# Substitution analysis of a minibinder against RafR

The target was the HTH araC/xylS-type domain of RafR, the raffinose operon transcriptional regulatory protein of Pediococcus pentosaceus.

Target sequence: NLAVSYLQENYSTGCTIMDLCHYLNLSRSYLYTLFKTHANTSPQKLLTKLRLEDAKQRLSTSNNSVQSIANMVGYKDSFTFSKAFKRYSGASPSYYRKS

Starting binder sequence: SEEDAKEFIEDEAEEVEKLEGYLSNKGYAADVLDDVADSLLDLDGKNPKIRRAAGIARKAARLLRRAKRRGRPPSRKARALVKKLGKTMIRIAA

This is the structural model for those sequences.
């Protein structure tokens, strides 16, 4: 749908769920309900998944620094990225790359 | 469900945290804060902690609109209320 397409096309730009709701002229509660009903996820969880799955790929296939990869997938700083990545994947970006 | 409600509040707290950094940059910040208040009250408007969080959001929205009408940046008070809102929502979801 348009909401999923927006996130798929824009996750790397640092976009927020605020931006998505503004683009679609929807409340965040309504958007949340749409995602839970149709995709069994939340908009924030989908955004996180898109960013961090891309990060996993880049960590495995390139020598780009953790900071560079964080920026490439839409995080403003590497600390926030590393915490989110560890929560998502179970390991820090550096450890994930070695394994 | 209660788990879904908790997840929604946690997601909203994260968005409020991001909003704190963009109060001058996003012209729709006050509308977002009113929507946060509406969403919280729809979720559990009988909960005193929820009502308090909604009140914080609405007050912040009013101050942002006042500053915008005067051609001024967001006040220190408005910024403090947005920060307090985020902390309050995290505590509710905990």
């Amino acid at each position: 749908n348009l909401a999923v397409s927006y996130l798929q096309e824009n996750y790397s730009t640092g976009c927020t769920i605020m931006d998505l709701c503004h683009y679609l002229n929807l409340s965040r509660s309504y958007l949340y309900t749409l995602f839970k009903t149709h995709a069994n996820t939340s908009p924030q969880k989908l955004l996180t998944k898109l960013r961090l799955e891309d990060a996993k790929q880049r960590l495995s296939t390139s020598n780009n620094s953790v900071q560079s990869i964080a920026n490439m997938v839409g995080y403003k700083d590497s600390f926030t990225f590393s915490k989110a990545f560890k929560r998502y994947s179970g390991a820090s970006p550096s450890y994930y790359r070695k394994s | 469900s209660e788990e879904d409600a908790k997840e929604f509040i946690e997601d909203e707290a994260e968005e409020v945290e991001k909003l704190e950094g963009y109060l001058s940059n996003k012209g729709y910040a006050a509308d977002v804060l009113d929507d946060v208040a509406d969403s919280l009250l729809d979720l559990d408007g009988k909960n005193p902690k929820i009502r308090r969080a909604a009140g914080i959001a609405r007050k912040a929205a009013r101050l942002l609109r006042r500053a915008k009408r005067r051609g001024r940046p967001p006040s220190r008070k408005a910024r403090a209320l947005v920060k307090k809102l985020g902390k309050t929502m995290i505590r509710i979801a905990a």

All structures and changes in binding described here were predicted by computation, and none was measured.

## 1. Mutant E14V/I90Y

The predicted effect of E14V/I90Y on the starting design, the first incumbent, was probably negative. Binder E14, in helix 1, had hydrogen-bonded to target Q44, whereas binder I90, in helix 4, had no stable contact. Valine cannot keep that bond, but the mutant could not be placed reliably on the target, so the cause remained open.

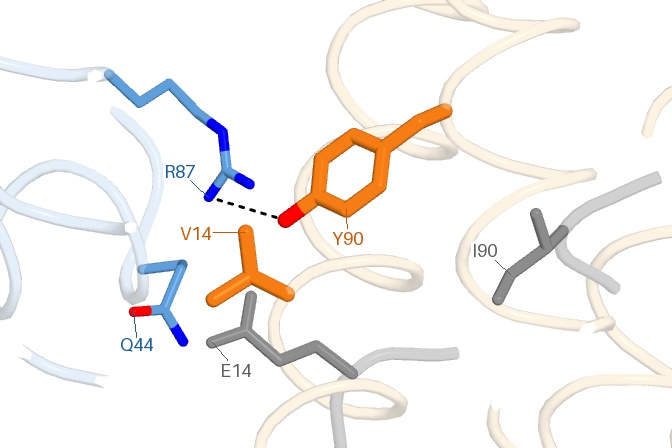
E14V/I90Y near target Q44 and R87, with old side chains in gray, new ones in orange and target residues in blue. Only one of the repeated predictions is pictured each time, with dashes for its possible hydrogen bonds; the text counts only contacts that most of the models share.

## 2. Mutant I90Y

I90Y alone probably also came out behind the starting design in the prediction. The isoleucine had no lasting contact to lose, and the mutant's binding position was uncertain, so the contacts offered no explanation.

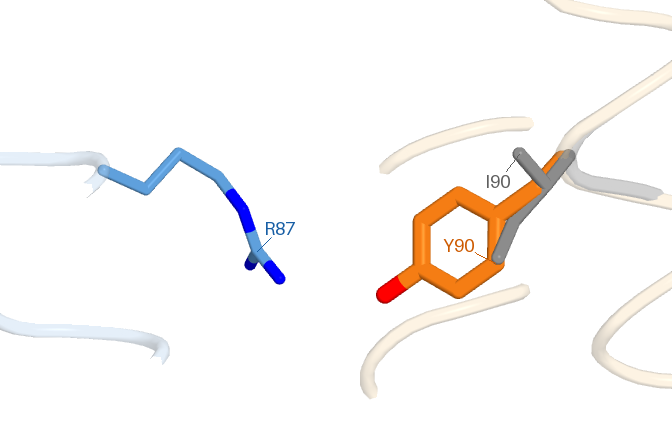
I90Y near target R87, with the old binder laid onto the new pose.

## 3. Mutant D11H/K18N/Y22E

Predicted affinity decreased with D11H/K18N/Y22E. In the incumbent, D11 hydrogen-bonded to target S42 and lay against Q44, while binder K18 sat near the like charge of target R51. The binder's loop residue Y22 rested on target K76 and hydrogen-bonded to it. The mutant gave no dependable complex, and no single substitution could be blamed.

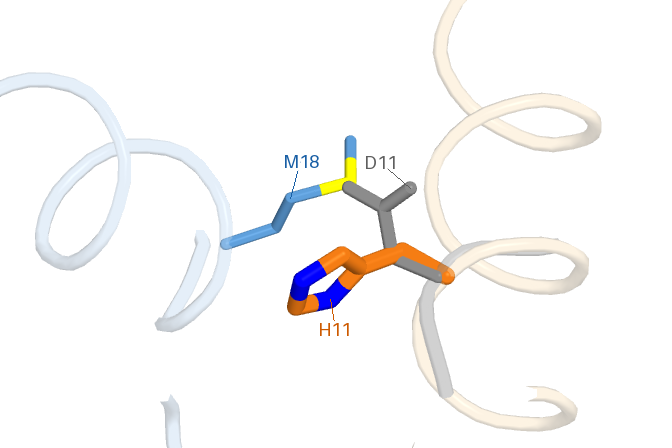
D11H near target M18, with the old binder laid onto the new pose.

## 4. Mutant E14V/D42K/I90Y

E14V/D42K/I90Y came out far ahead in the prediction and became the incumbent. Binder V14 packed against target Q44 in place of the former hydrogen bond, and binder E15 gained contact with target M18. Neither position 42, in binder helix 2, nor position 90 touched the target consistently before or after. Only D42K distinguished this mutant from the first, so it made the difference in this background, although direct contacts did not explain how.

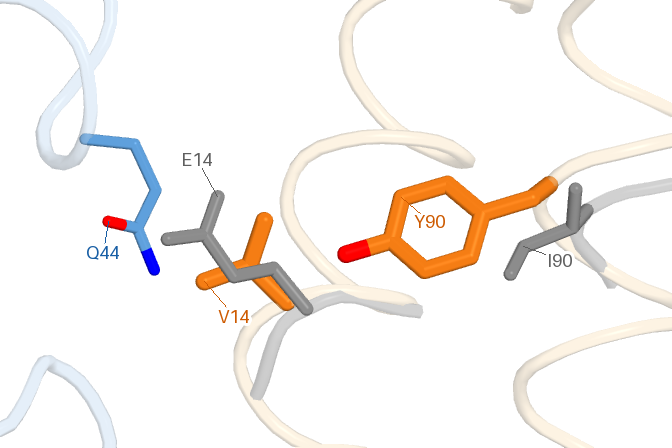
E14V and I90Y, shown with target Q44.

## 5. Mutant K18L/Y22E/S39W

K18L/Y22E/S39W was expected to hurt binding and was not kept. Binder K18 had lain against target T16, near R51, whereas the leucine met target Y75. Binder E22 touched target K76 without the tyrosine's hydrogen bond. Binder W39 covered target S29 and Y32, where the serine had only grazed S29. Salt bridges formed elsewhere, but binder D4 and E7 lost their hydrogen bonds to target Y32, so the losses may have outweighed the gains.

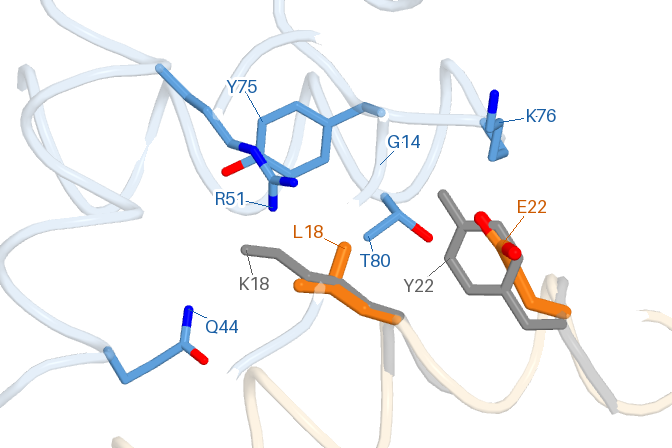
K18L and Y22E among target G14, Q44, R51, Y75, K76 and T80, with the old binder overlaid.

## 6. Mutant K26A

K26A had a negative predicted effect, and the incumbent stood. Binder K26, in helix 2, had formed a salt bridge with target D19, while the short, neutral alanine made no persistent contact. Losing this charge pair plausibly contributed, as did the loss of the bridge from binder D4 to target K36.

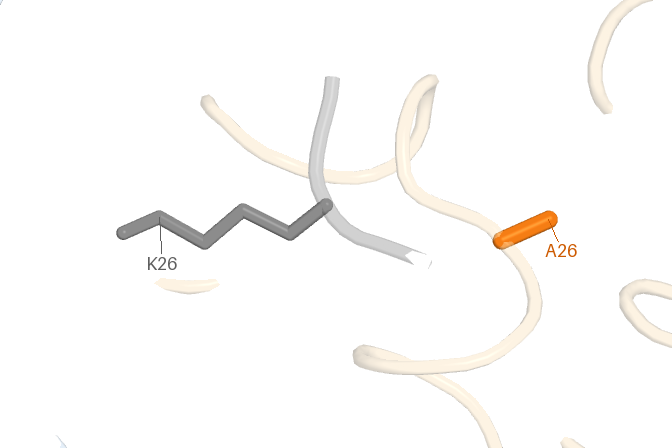
K26A with the old binder overlaid and no target residue close enough to be drawn.

## 7. Mutant F8I/Y22F/K26R

With F8I/Y22F/K26R, predicted affinity decreased sharply. Binder F8 had lain against target S29 and Y32, binder Y22 had hydrogen-bonded to target K76, and binder K26 had paired with target D19. The substitutions respectively removed a ring, removed a hydroxyl and reshaped a positive group. Any could have mattered, and no trustworthy model of the complex emerged to distinguish them.

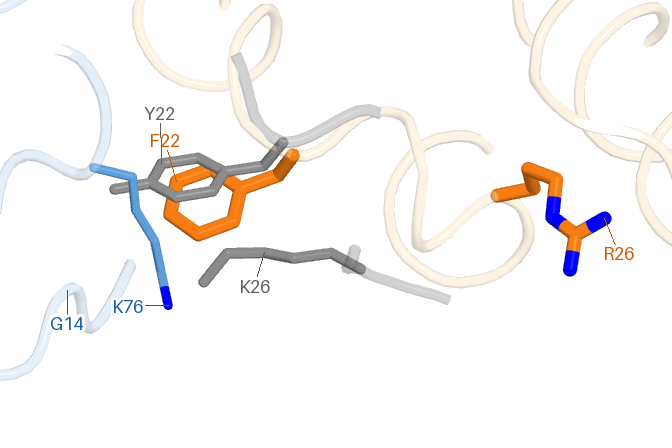
Y22F and K26R near target G14 and K76, with the old binder overlaid.

## 8. Mutant E7Q

E7Q fell far behind the incumbent in the prediction. Binder E7 had formed salt bridges with target K36 and K45 and a hydrogen bond with target Y32. The mutant's placement was unresolved, but glutamine is close to glutamate in size and lacks its charge, which suggested that these lysines needed an acidic partner.

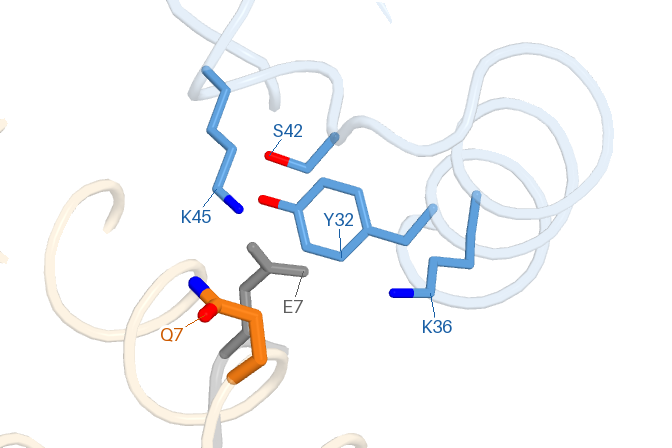
E7Q with target Y32, K36, S42 and K45.

## 9. Mutant V36E

V36E was expected to hurt binding and was dropped. Binder V36, in helix 2, had only brushed target R28, and the glutamate formed a salt bridge with it. However, binder L19 and Y28 lost their packing against target M18, and binder Y28 also left target H22. The new charge pair apparently did not compensate for that packing.

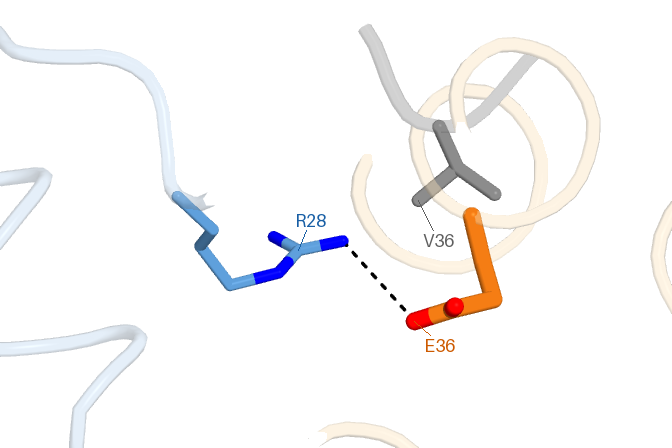
V36E beside target R28.

## 10. Mutant S1N/V14A/K18Q

Predicted affinity was essentially unchanged by S1N/V14A/K18Q, so the incumbent remained. Binder position 1 stayed out of regular contact, and A14 touched target Q44 as the valine had. Binder Q18 hydrogen-bonded to target R51 and lay against Y75, ending the proximity of like charges. Meanwhile, binder D4 and E7 lost their hydrogen bonds to target Y32, and these changes may have cancelled.

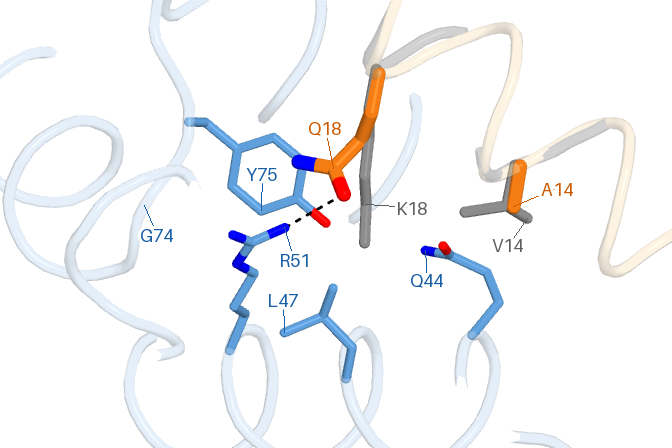
K18Q and V14A with target Q44, L47, R51, G74 and Y75, and the old binder overlaid.

## 11. Mutant E15Q

E15Q came out about level in the prediction and was not adopted. Like the glutamate, binder Q15 hydrogen-bonded to target Q44 and to the backbone of target I17 and M18, although it no longer packed against M18. An amide can form such bonds without a charge, which probably explained the tolerance in this background.

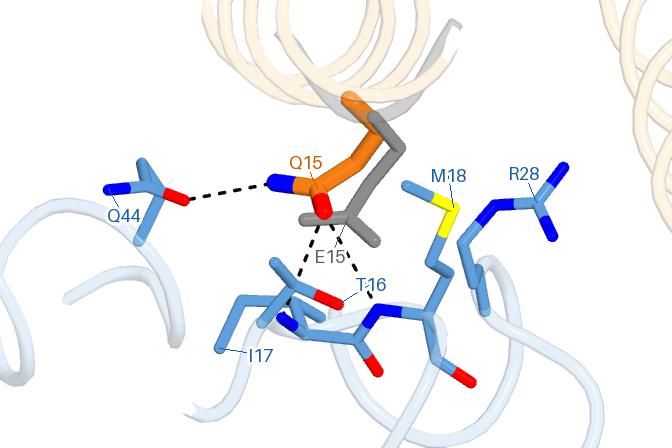
E15Q with target T16, I17, M18, R28 and Q44.

## 12. Mutant Y22D

The predicted effect of Y22D was probably negative, and the tyrosine was retained. Binder D22 replaced the hydrogen bond to target K76 with a salt bridge and packing. Elsewhere, despite some gains, binder E15 lost its hold on target M18 and binder D4 its bridge to target K36. Bringing the short aspartate to the lysine may have shifted the binder unfavorably.

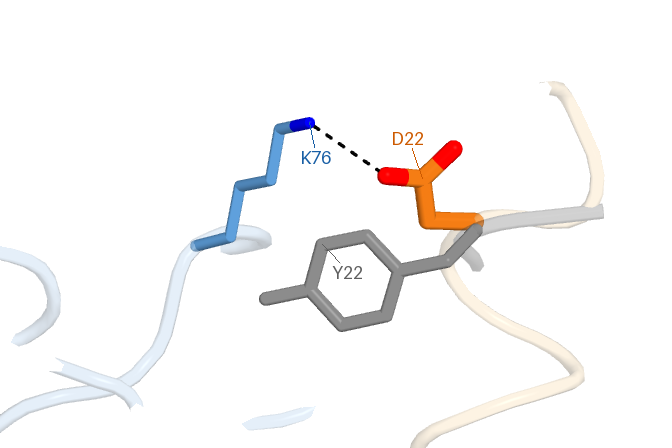
Y22D beside target K76, with the old binder laid onto the new pose.

## 13. Mutant E12Y/K18D

E12Y/K18D greatly increased predicted affinity, and both substitutions entered the incumbent. Binder Y12 gave up the glutamate's salt bridge to target R28 but packed against both R28 and Y32 of the target. Binder D18 formed a salt bridge with target R51 and a hydrogen bond with target Q44. Turning repulsion into attraction at R51 was a likely contributor, though this mutant alone could not apportion the gain.

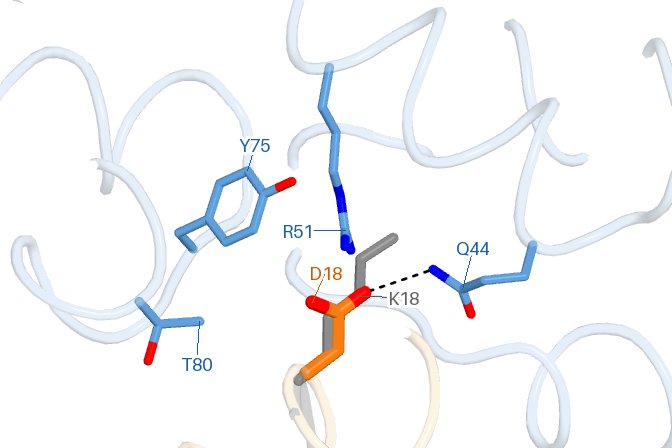
K18D with target Q44, R51, Y75 and T80, and the old binder overlaid.

## 14. Mutant Y12W/G21Y/Y90W

Y12W/G21Y/Y90W had a strongly negative predicted effect. Binder W12 kept contact with target R28 but not Y32. Binder Y90 had by now acquired a hydrogen bond to target R87, whereas the tryptophan only packed there. Binder Y21 lay against target K76 and D77, which the glycine had scarcely reached, and hydrogen-bonded to D77. Binder F8, however, lost contact with target Y32 and K36. The combined bulk may have unseated helix 1.

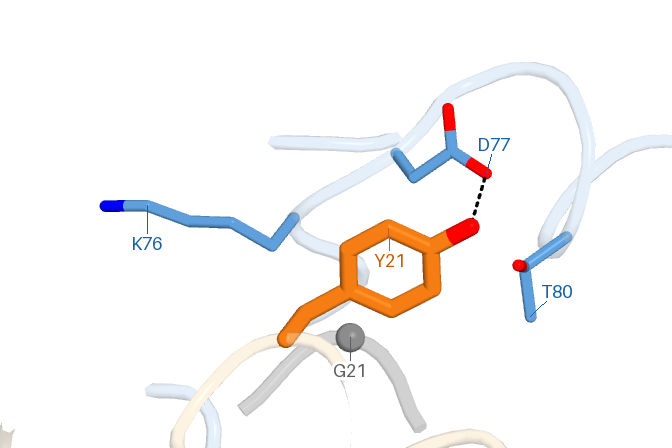
G21Y with target K76, D77 and T80.

## 15. Mutant D18K

The reversion D18K was expected to hurt binding severely. It removed the aspartate that had bonded to target Q44 and R51, and no convincing bound arrangement was found. Because binder Y12 was retained, this comparison isolated position 18 and supported the inference that a positive charge was poorly suited beside target R51.

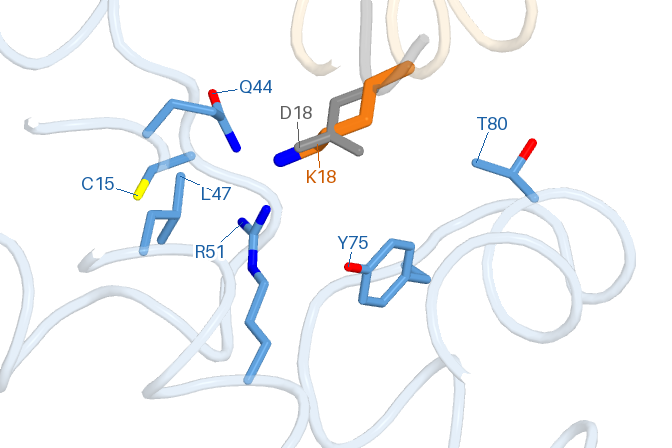
D18K with target C15, Q44, L47, R51, Y75 and T80.

## 16. Mutant D18Y

D18Y came out ahead in the prediction and was carried forward. Binder Y18 surrendered the salt bridge to target R51 and the hydrogen bond to Q44. In exchange, it settled against target G14, T16, R51, G74 and Y75, hydrogen-bonding to R51 and the G74 backbone. A negative charge was evidently not essential here: a ring that filled the site while offering a polar hydroxyl seemed to suit it better.

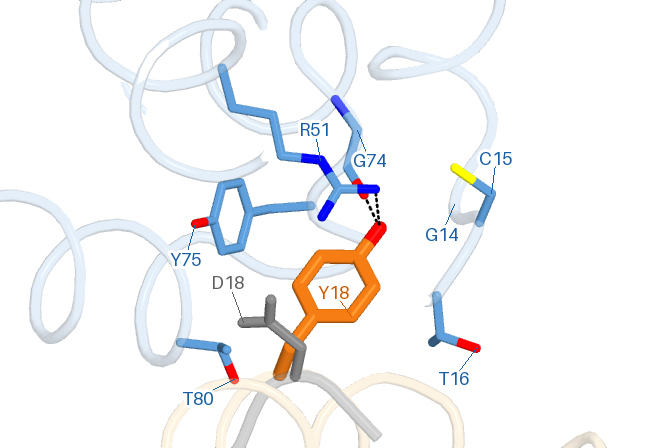
D18Y with target G14, C15, T16, R51, G74, Y75 and T80.

## 17. Mutant E15Q in the Y12/Y18 background

When E15Q was made in the new incumbent, predicted affinity decreased steeply. Binder E15 now formed a salt bridge with target R28, which the glutamine reduced to a hydrogen bond. The bond to the target I17 backbone survived, but packing on I17 was lost, as were contacts from binder D4 and F8 to target K36. In the background of mutant 11, binder E12 had supplied the bridge to target R28, so its replacement by tyrosine had probably made the charge at position 15 important.

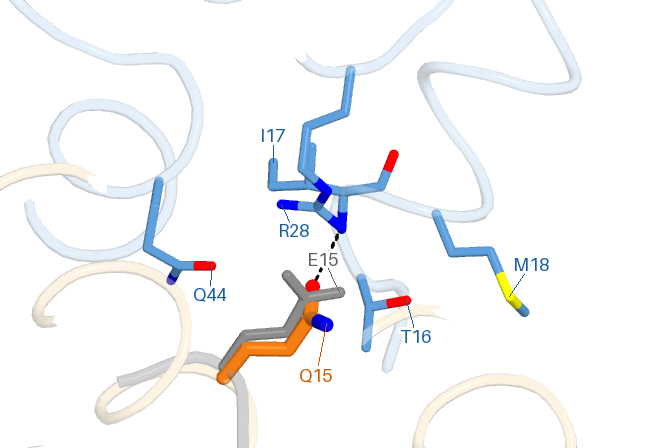
E15Q among target T16, I17, M18, R28 and Q44.

## The resulting design and the target's preferences

The best design overall was mutant 16, which carried E12Y/E14V/K18Y/D42K/I90Y relative to the start. It came out far ahead of the starting design in the prediction, with a confidently modelled interface.

Final binder sequence: SEEDAKEFIEDYAVEVEYLEGYLSNKGYAADVLDDVADSLLKLDGKNPKIRRAAGIARKAARLLRRAKRRGRPPSRKARALVKKLGKTMYRIAA

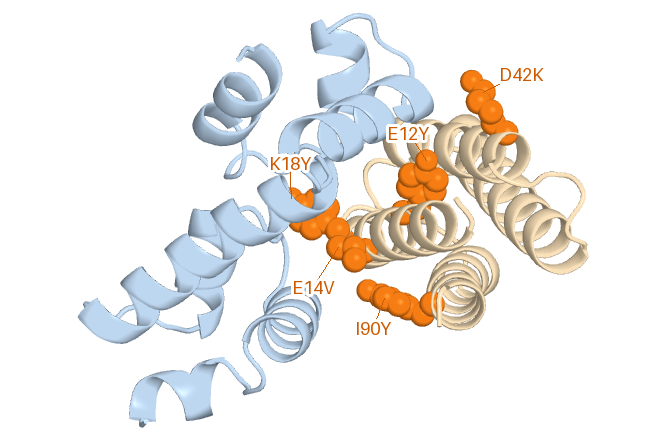
The whole final complex, with the target in pale blue, the binder in pale orange and side chains that differ from the start as orange spheres.

The predictions favored an interface carried mainly by binder helix 1, with acidic side chains facing the target's basic ones. The clearest cases were binder E7, beside target K36, and binder E15, once it paired with target R28. Binder D4, D11 and E17 added salt bridges but were not tested singly. At binder position 18, facing target R51, tyrosine was preferred to aspartate, and aspartate strongly to lysine. The binder's aromatic F8 and Y12 packed against target Y32, and its small V14 against target Q44, although their individual contributions were not established.

Beyond that helix, the favored design kept Y22 against target K76 and Y90 against target R87, and covered target M18 with helix 2 residues including Y28 and V32. Lysine was preferred to aspartate at binder position 42 without any evident contact, and to alanine at position 26. The predictions argued against placing a positive charge beside target R51, neutralizing the key glutamates, or adding bulk and new salt bridges at the expense of existing contacts with target Y32, K36 and M18.